Q: An asparagine sits among leucines and a methionine on a helical face of FliS, the flagellar export chaperone from Ruthenibacterium. The binder aimed at that face is a nanobody, numbered sequentially here rather than by an antibody scheme.

The target sequence is: MLQNRYQAYKQQSVMTMTQGEMLNTLYDGLLKALYTGQKALESRDYALANQEFIRAQKILNYLKATLNHKYDIANNLEMLYNFFLQEIIKVNVKKSEQNLSVVIEMITQLRDAFVQADKNTRNQG

The starting nanobody is: QVQLQESGGGLVQAGGSLRLSCAASGNIRSVLGMGWYRQAPGKEREFVAAIFRVGLTNYADSVKGRFTISRDNAKNTVYLQMNSLKPEDTAVYYCASLLYEYWGQGTQVTVSS

Structure prediction before any mutation:
């Protein structure tokens, strides 16, 4: 019952924006861009870091733009996405870690939550 | 699993103050934040305030300046300090995790004139 609210949001988002597998693919692409950018910073490859952080920003802006604000949980997600955007911009401008590892951890938690909700929906068939 | 238990509700006169608590137990690191929601009889549940794991806060316009959300990480407890209470603040107040994974049972707040 309580997990159904989480799964209901995911199902509604897929019906109004992208399917659940596509959402998980977007989170995976976001994490890959952030990891690649983090490694690029460690190697002082600032051109690659900039390229990958801009890619992460584009994915986050897409995620924000497809939120269904009919549901109040979308407001919480929007605040999270705005936080991630602001932190990634700081990392890229300062060319240093800042809070990047915290951002990666939080995005991983979001992805894992959506992956678990998707599995629960399939098992409730 | 995370369990949430609200406390601190009650009857208070208009203009008064009340502090709600939401004690969390279980795997609390699995949630990205906590929030307060309220539902008056015959009305839809509405957002009140949220505090994110990273310290960000958000408030409904109707409570800005009067309510303050805070947390004590040592006690795994989130608080809602409610000042300048009005009769329209009367509702059952619910604590919930940020992505609505877990909900408390609710605590009644009644503000009399």
């Amino acid at each position: 019952m309580l997990q159904n609210r989480y799964q209901a949001y995911k199902q509604q988002s897929v019906m109004t924006m992208t399917q659940g597998e596509m959402l998980n693919t977007l989170y995976d692409g976001l994490l890959k861009a952030l990891y690649t950018g983090q490694k690029a910073l460690e190697s002082r490859d600032y051109a690659l870091a900039n390229q990958e952080f801009i890619r992460a920003q584009k994915i986050l802006n897409y995620l924000k733009a497809t939120l269904n604000h009919k549901y109040d949980i979308a407001n919480n997600l929007e605040m999270l996405y705005n936080f991630f955007l602001q932190e990634i911009i700081k990392v890229n401008v300062k060319k240093s870690e800042q809070n990047l590892s915290v951002v990666i951890e939080m995005i991983t938690q979001l992805r894992d939550a959506f992956v678990q909700a998707d599995k629960n929906t399939r098992n409730q068939g | 699993q995370v369990q949430l238990q609200e406390s601190g509700g009650g009857l208070v006169q208009a203009g008064g103050s009340l502090r709600l608590s939401c004690a969390a137990s279980g795997n609390i690191r699995s949630v990205l934040g906590m929030g307060w929601y309220r539902q008056a009889p015959g009305k839809e549940r509405e957002f009140v305030a949220a505090i994110f794991r990273v310290g960000l806060t958000n408030y409904a316009d109707s409570v800005k300046g009067r309510f303050t959300i805070s947390r004590d990480n040592a006690k795994n407890t989130v608080y809602l300090q409610m000042n300048s209470l009005k009769p329209e603040d009367t509702a059952v107040y619910y604590c919930a995790s940020l992505l609505y994974e877990y909900w408390g049972q609710g605590t009644q707040v009644t503000v009399s004139s």

How do the two meet?

A: Every structure and every change in binding described here is a prediction, with no measurement behind it. The asparagine, target N76, hydrogen-bonds to the binder's Y37 and the backbone of its L98. Binder L32, F52, V54, L56 and L99 cover a hydrophobic stretch that includes target I73, L77, M79, L80, F83, M106 and L110. Binder R29 and R53 pair with target E105. Each trial edits the incumbent, the best design so far, and is compared with it.

Q: What comes of L99F, in the binder's CDR3?

A: Predicted binding is improved, and this design becomes the incumbent. The leucine lies against target Y6, I73, L77 and L110; the phenylalanine keeps the last three and trades Y6 for L80. The larger ring plausibly fills this hydrophobic patch better. Elsewhere, binder F47 reaches target D72 and binder N58 bonds to target N76, while binder L98 loses its backbone bond to N76 and its contact with L80.

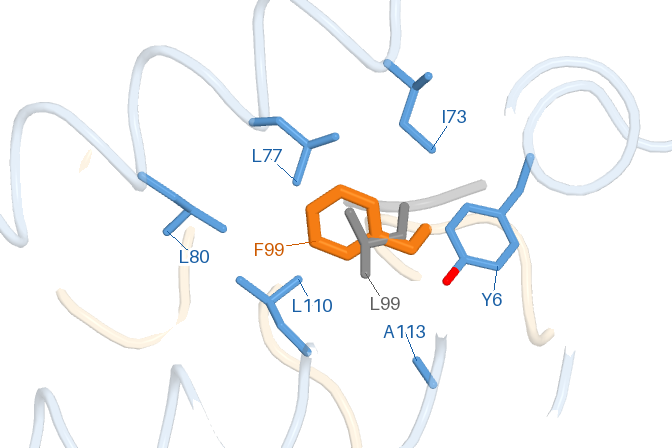
L99F, with the old side chain in gray, the new one in orange, and target residues including I73, L77, L80 and L110 in blue. Only one of the repeated predictions is pictured each time, with dashes for its possible hydrogen bonds; the text goes by what most predictions agree on, which may be fewer bonds.

Q: And R53Y, in CDR2?

A: The variant is far less likely to bind, by the model. The arginine makes a salt bridge with target E105 and a hydrogen bond to target Q109, whereas the tyrosine variant cannot be placed with confidence. Losing the positive charge that faces E105 is a likely cause.

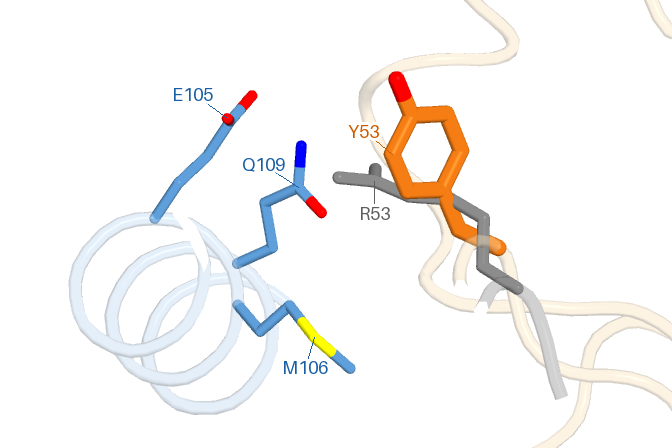
R53Y beside target E105, M106 and Q109.

Q: How does E101A, in CDR3, fare?

A: Predicted binding is essentially unchanged, so the incumbent stays. The glutamate has no consistent partner in this design. The alanine touches target A113 and Q116, and its backbone bonds to target N120, while binder F47 takes over from L98 in packing against target N76. These new contacts bring no net benefit.

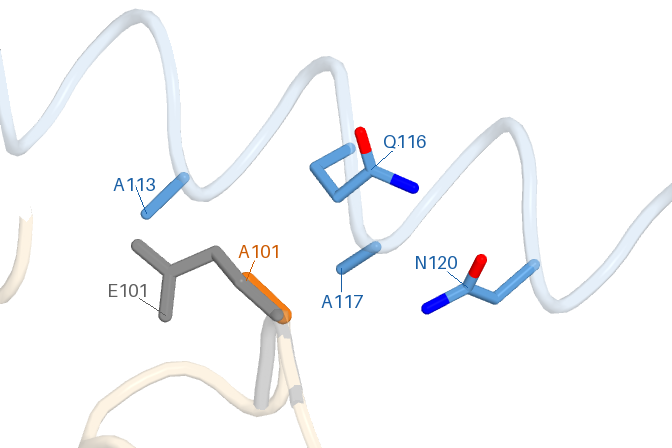
E101A with target A113, Q116 and N120, the old binder laid onto the new pose.

Q: What about L56I, in CDR2?

A: It is inferior by the score. The leucine only grazes target M79 and F83, and the isoleucine makes fuller contact with F83, but the binder shifts and its N58 loses the hydrogen bond to target N76. Branching next to the backbone may suit this position poorly, even with the same size and hydrophobicity.

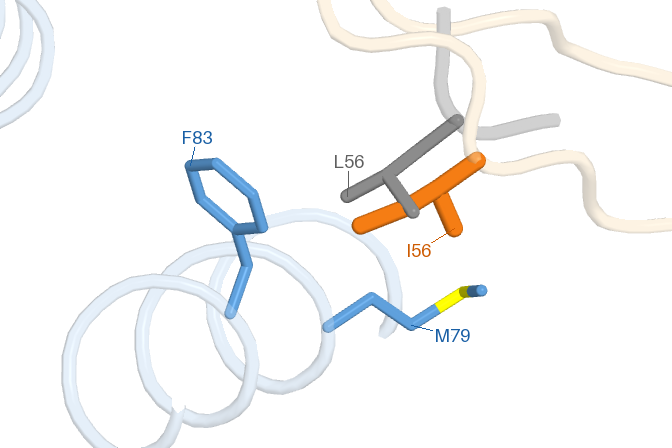
L56I next to target M79 and F83.

Q: What does L32R do in CDR1?

A: Predicted binding is sharply reduced. The leucine rests on target M106, Q109 and L110, and with arginine no reliable arrangement of the complex emerges. A long, charged side chain is presumably costly to bury on this mostly hydrophobic surface.

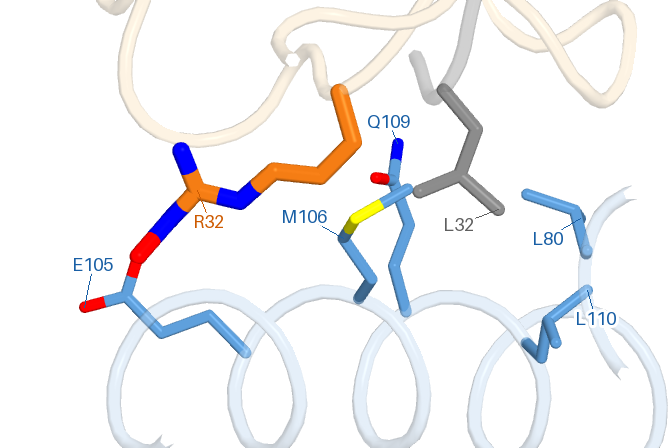
L32R with target L80, E105, M106, Q109 and L110.

Q: And A50H, in CDR2?

A: By the model, the binder is much less likely to bind. The alanine just brushes target N76, and the histidine variant has no dependable pose. There may be too little room for a ring so close to the asparagine.

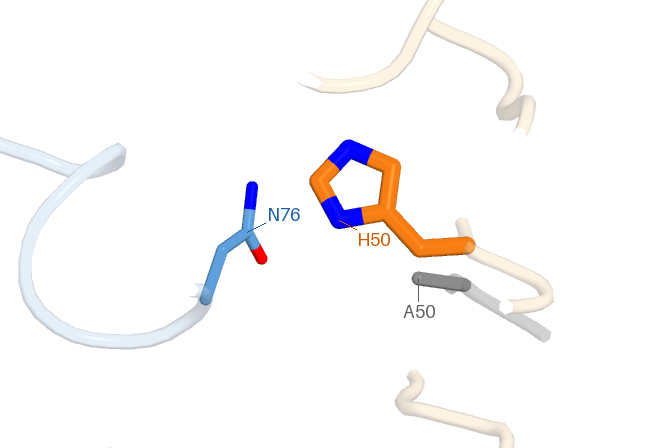
A50H beside target N76.

Q: What about A50N at the same position?

A: This one is far inferior by the score. The new asparagine does hydrogen-bond to target N76, and binder L98 regains its backbone bond there. However, binder N58 loses its own bond to N76, F47 leaves target D72, and Y100 leaves target I73. Both replacements for the alanine are larger and polar, which suggests that a small side chain is worth more here than an added hydrogen bond.

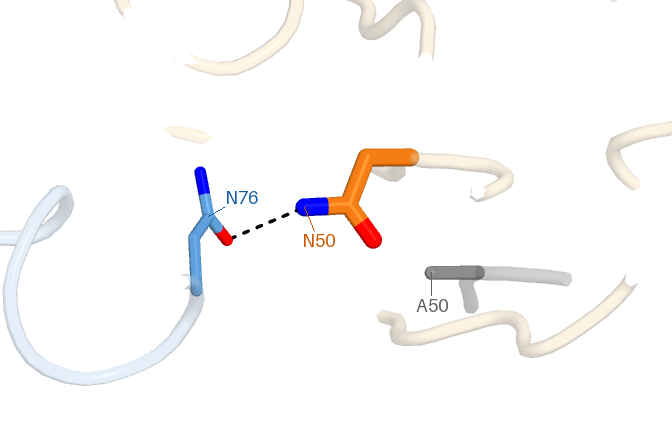
A50N and target N76.

Q: How does R53T turn out?

A: Predicted binding is greatly reduced. The model finds no convincing pose to replace the one in which arginine holds target E105 and Q109. Threonine is short and tyrosine bulky, but both are neutral, so a hydroxyl seems to be no substitute for arginine's charged tip.

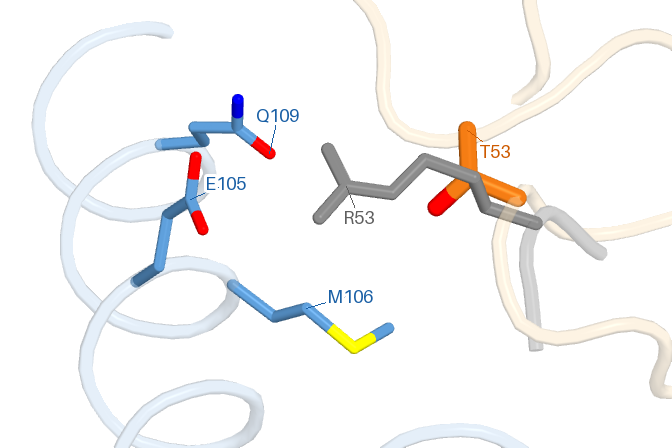
R53T with target E105, M106 and Q109.

Q: And F99R, back in CDR3?

A: The score rates it far inferior. The phenylalanine sits among target I73, L77, L80 and L110, while the arginine variant's placement is uncertain. Leucine and phenylalanine can both nestle into this patch, whose side chains offer nothing to offset a buried charge, and that probably explains the difference.

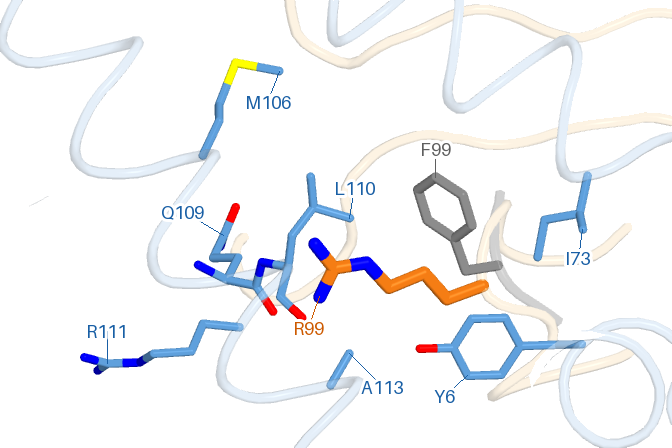
F99R with target Y6, I73, M106 and L110, the variant laid onto the earlier design's pose.

Q: What follows from F52Y, in CDR2?

A: It is less likely to bind, by the model. Tyrosine keeps the phenylalanine's packing against target N76, M79 and L80 and adds a hydrogen bond to N76. Binder L32 gains target L80, R53 gains target M106, and L98 makes a backbone bond to N76. Against that, the binder's F47 loses target D72 and its N58 no longer bonds to N76. The hydroxyl may disturb an arrangement that already suits the asparagine.

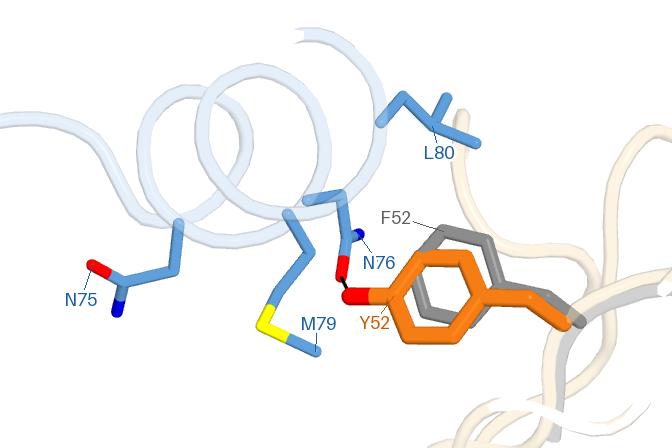
F52Y among target N75, N76, M79 and L80.

Q: And L98Y, in CDR3?

A: Predicted binding is reduced by a wide margin. The leucine lies against target N76, and the tyrosine version yields no trustworthy complex. Crowding near the asparagine is a possible reason, though one replacement cannot separate the effect of size from that of polarity.

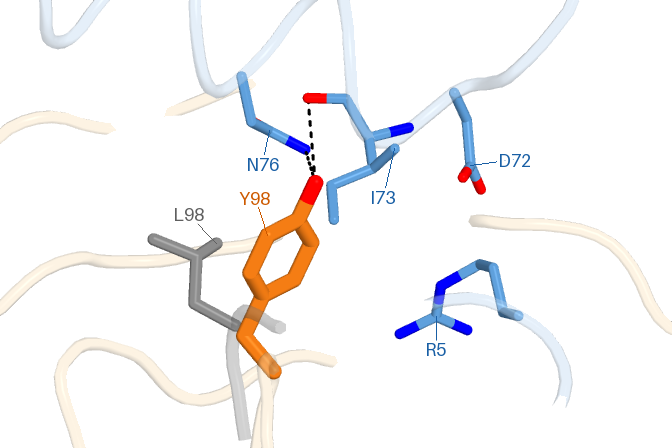
L98Y with target R5, D72, I73 and N76.

Q: How does L32I compare?

A: The two designs are about level by the score, and the incumbent is kept. Isoleucine retains target M106 but exchanges Q109 and L110 for L80. Binder R53 picks up M106, and binder L98 lets go of target N76. Set beside the arginine result, this suggests that position 32 needs hydrophobic character more than one exact shape.

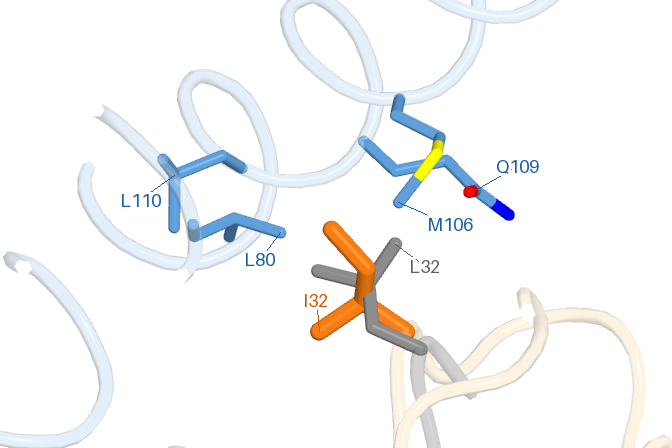
L32I with target L80, M106, Q109 and L110.

Q: What about S30G, also in CDR1?

A: Predicted binding is practically unchanged, and the edit is not carried forward. Serine and glycine both make only glancing contact with target Q109, so the hydroxyl appears to contribute little. Here too, binder R53 gains target M106 and binder L98 loses target N76.

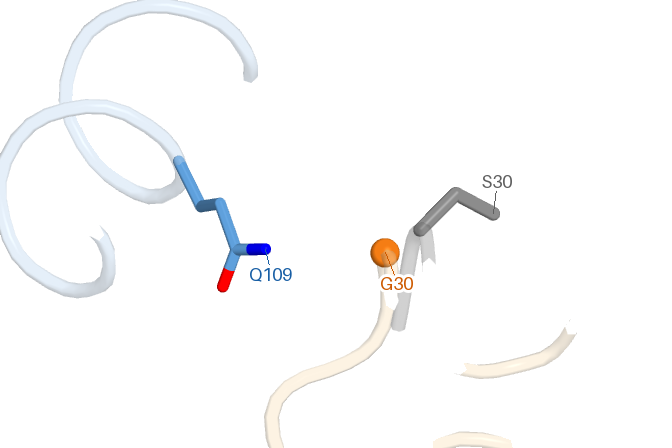
S30G near target Q109.

Q: And F52W?

A: The model makes it far less likely to bind. Tryptophan covers the same target residues as phenylalanine, N76, M79 and L80, and the only contact lost is between binder L98 and N76. That loss also occurs in harmless edits, so the contacts do not explain the drop. The larger ring may simply fit less comfortably.

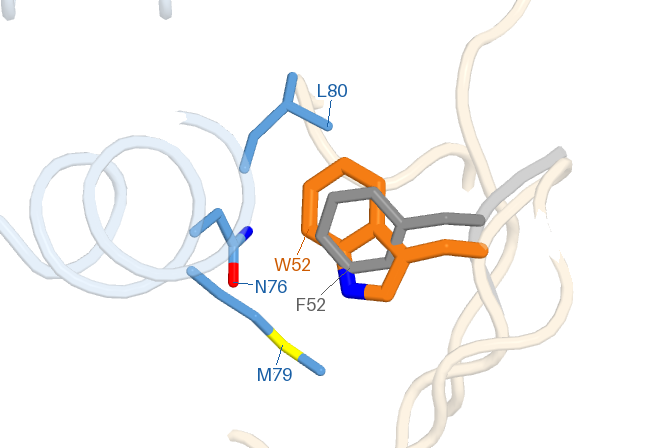
F52W against target N76, M79 and L80.

Q: What happens with Y100Q, in CDR3?

A: It is superior by the score and becomes the incumbent, now carrying both L99F and Y100Q. The tyrosine packs against target R5 and I73; the glutamine instead makes a backbone hydrogen bond to R5. Binder E101 gains a salt bridge with R5 and binder R53 touches target M106, while binder L98 leaves target N76. Since a backbone bond needs no particular side chain, the benefit may come from removing the ring and letting the loop settle against R5.

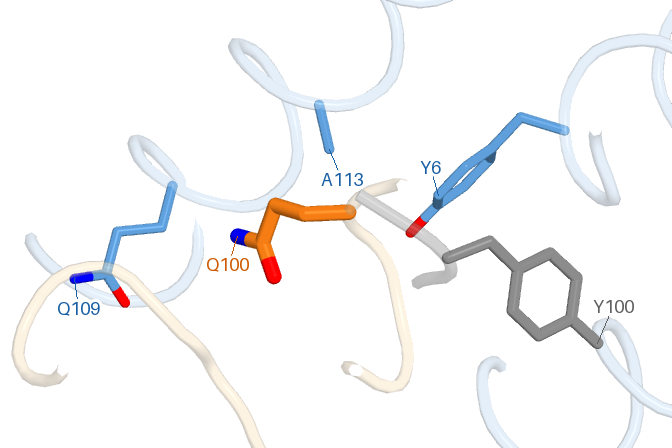
Y100Q with target Y6, Q109 and A113, the old binder laid onto the new pose.

Q: How does R53Y fare on this incumbent?

A: Predicted binding is again greatly reduced. The arginine now packs on target M106 as well as engaging E105 and Q109, and tyrosine once more leaves the pose unresolved. The new CDR3 contacts apparently cannot make up for its removal.

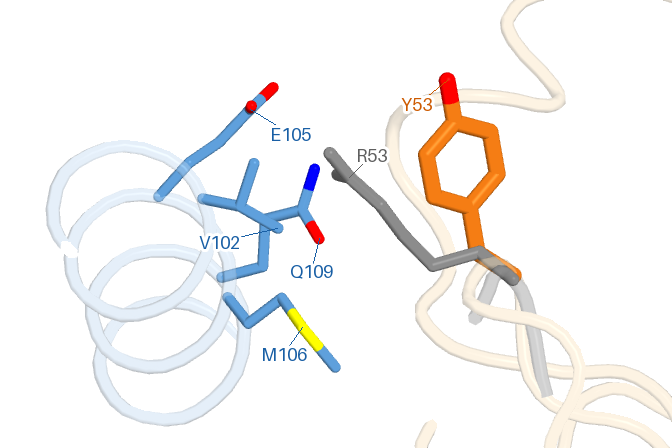
R53Y with target V102, E105, M106 and Q109.

Q: And L32I in this setting?

A: By the model, it is about as likely to bind as the incumbent, which stays. This time isoleucine keeps target Q109 and L110 and drops M106. Its partners differ from those in the earlier trial, yet the outcome matches, consistent with some freedom in how this surface is covered.

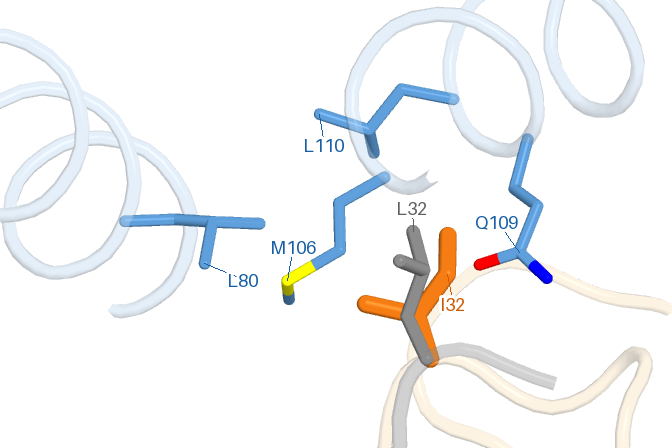
L32I alongside target L80, M106, Q109 and L110.

Q: What does F52I do?

A: The variant is markedly inferior by the score. Isoleucine holds on to target M79 and L80 but misses N76. Binder L98 regains N76 and Q100 bonds to target D72, but binder E101 loses its salt bridge with target R5, and R53 its contact with target M106. With tyrosine and tryptophan also behind, phenylalanine seems to offer the best-fitting combination: flat, nonpolar and moderate in size.

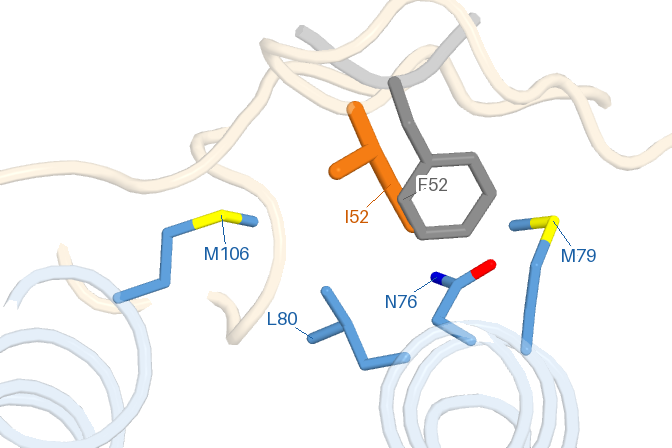
F52I with target N76, M79, L80 and M106.

Q: And L56V?

A: Predicted binding is strongly reduced. In this incumbent the leucine packs on target F83, whereas the shorter valine only skims F83 and M79. Binder F47, R53 and N58 also lose their respective links to target D72, M106 and N76. Valine and isoleucine both branch next to the backbone and both cost the N58 bond, so leucine's shape may help seat the whole loop.

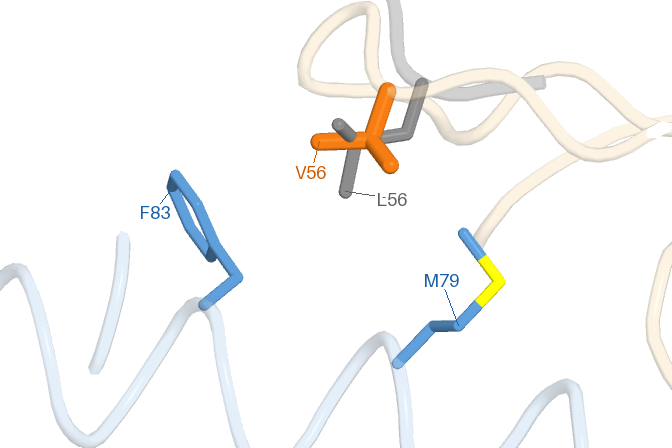
L56V beside target M79 and F83.

Q: Which design is best overall?

A: The one with L99F and Y100Q. It is far superior to the start by the score, although its predicted interface is only moderately confident.

Its sequence is: QVQLQESGGGLVQAGGSLRLSCAASGNIRSVLGMGWYRQAPGKEREFVAAIFRVGLTNYADSVKGRFTISRDNAKNTVYLQMNSLKPEDTAVYYCASLFQEYWGQGTQVTVSS

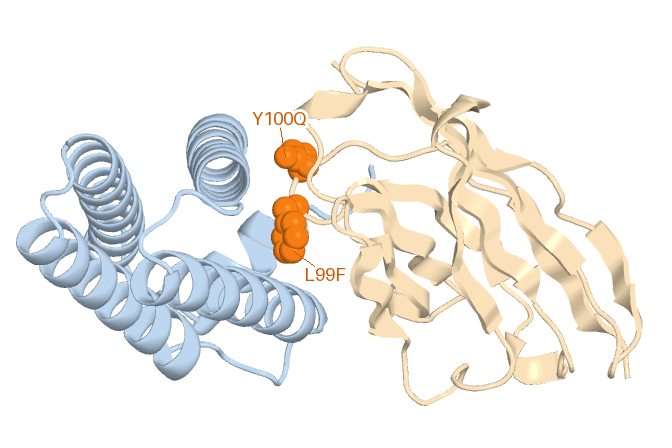
The whole final complex, with the target in pale blue, the binder in pale orange and the side chains that differ from the start as orange spheres.

Q: What does this target want from a binder?

A: The predictions favor hydrophobic cover for the helices, with polar contacts at the edges. At binder position 99 they favor phenylalanine, which in the final model lies against target Y6, I73, N76, L77, L80 and L110. They favor phenylalanine at 52 over target N76, M79 and L80, leucine at 56 against target F83, and either leucine or isoleucine at 32, near target M106 and L110.

At one edge, they favor arginine at binder position 53 for target E105 and Q109. At the other, they prefer glutamine to tyrosine at 100. In the final model, target R5 makes backbone bonds with binder S97, L98 and Q100 and a salt bridge with E101, a residue whose replacement makes little difference before Y100Q and is untested after it. Around target N76, they favor keeping the binder's small A50, its L98 and the hydrogen bond from its N58.

The changes to avoid in the binder are arginine at the hydrophobic positions 32 and 99, neutral replacements for R53, isoleucine or valine at 56, and added bulk at 50, 52 or 98. An extra hydrogen bond to target N76 is not enough by itself: both A50N and F52Y make one, and both reduce predicted binding.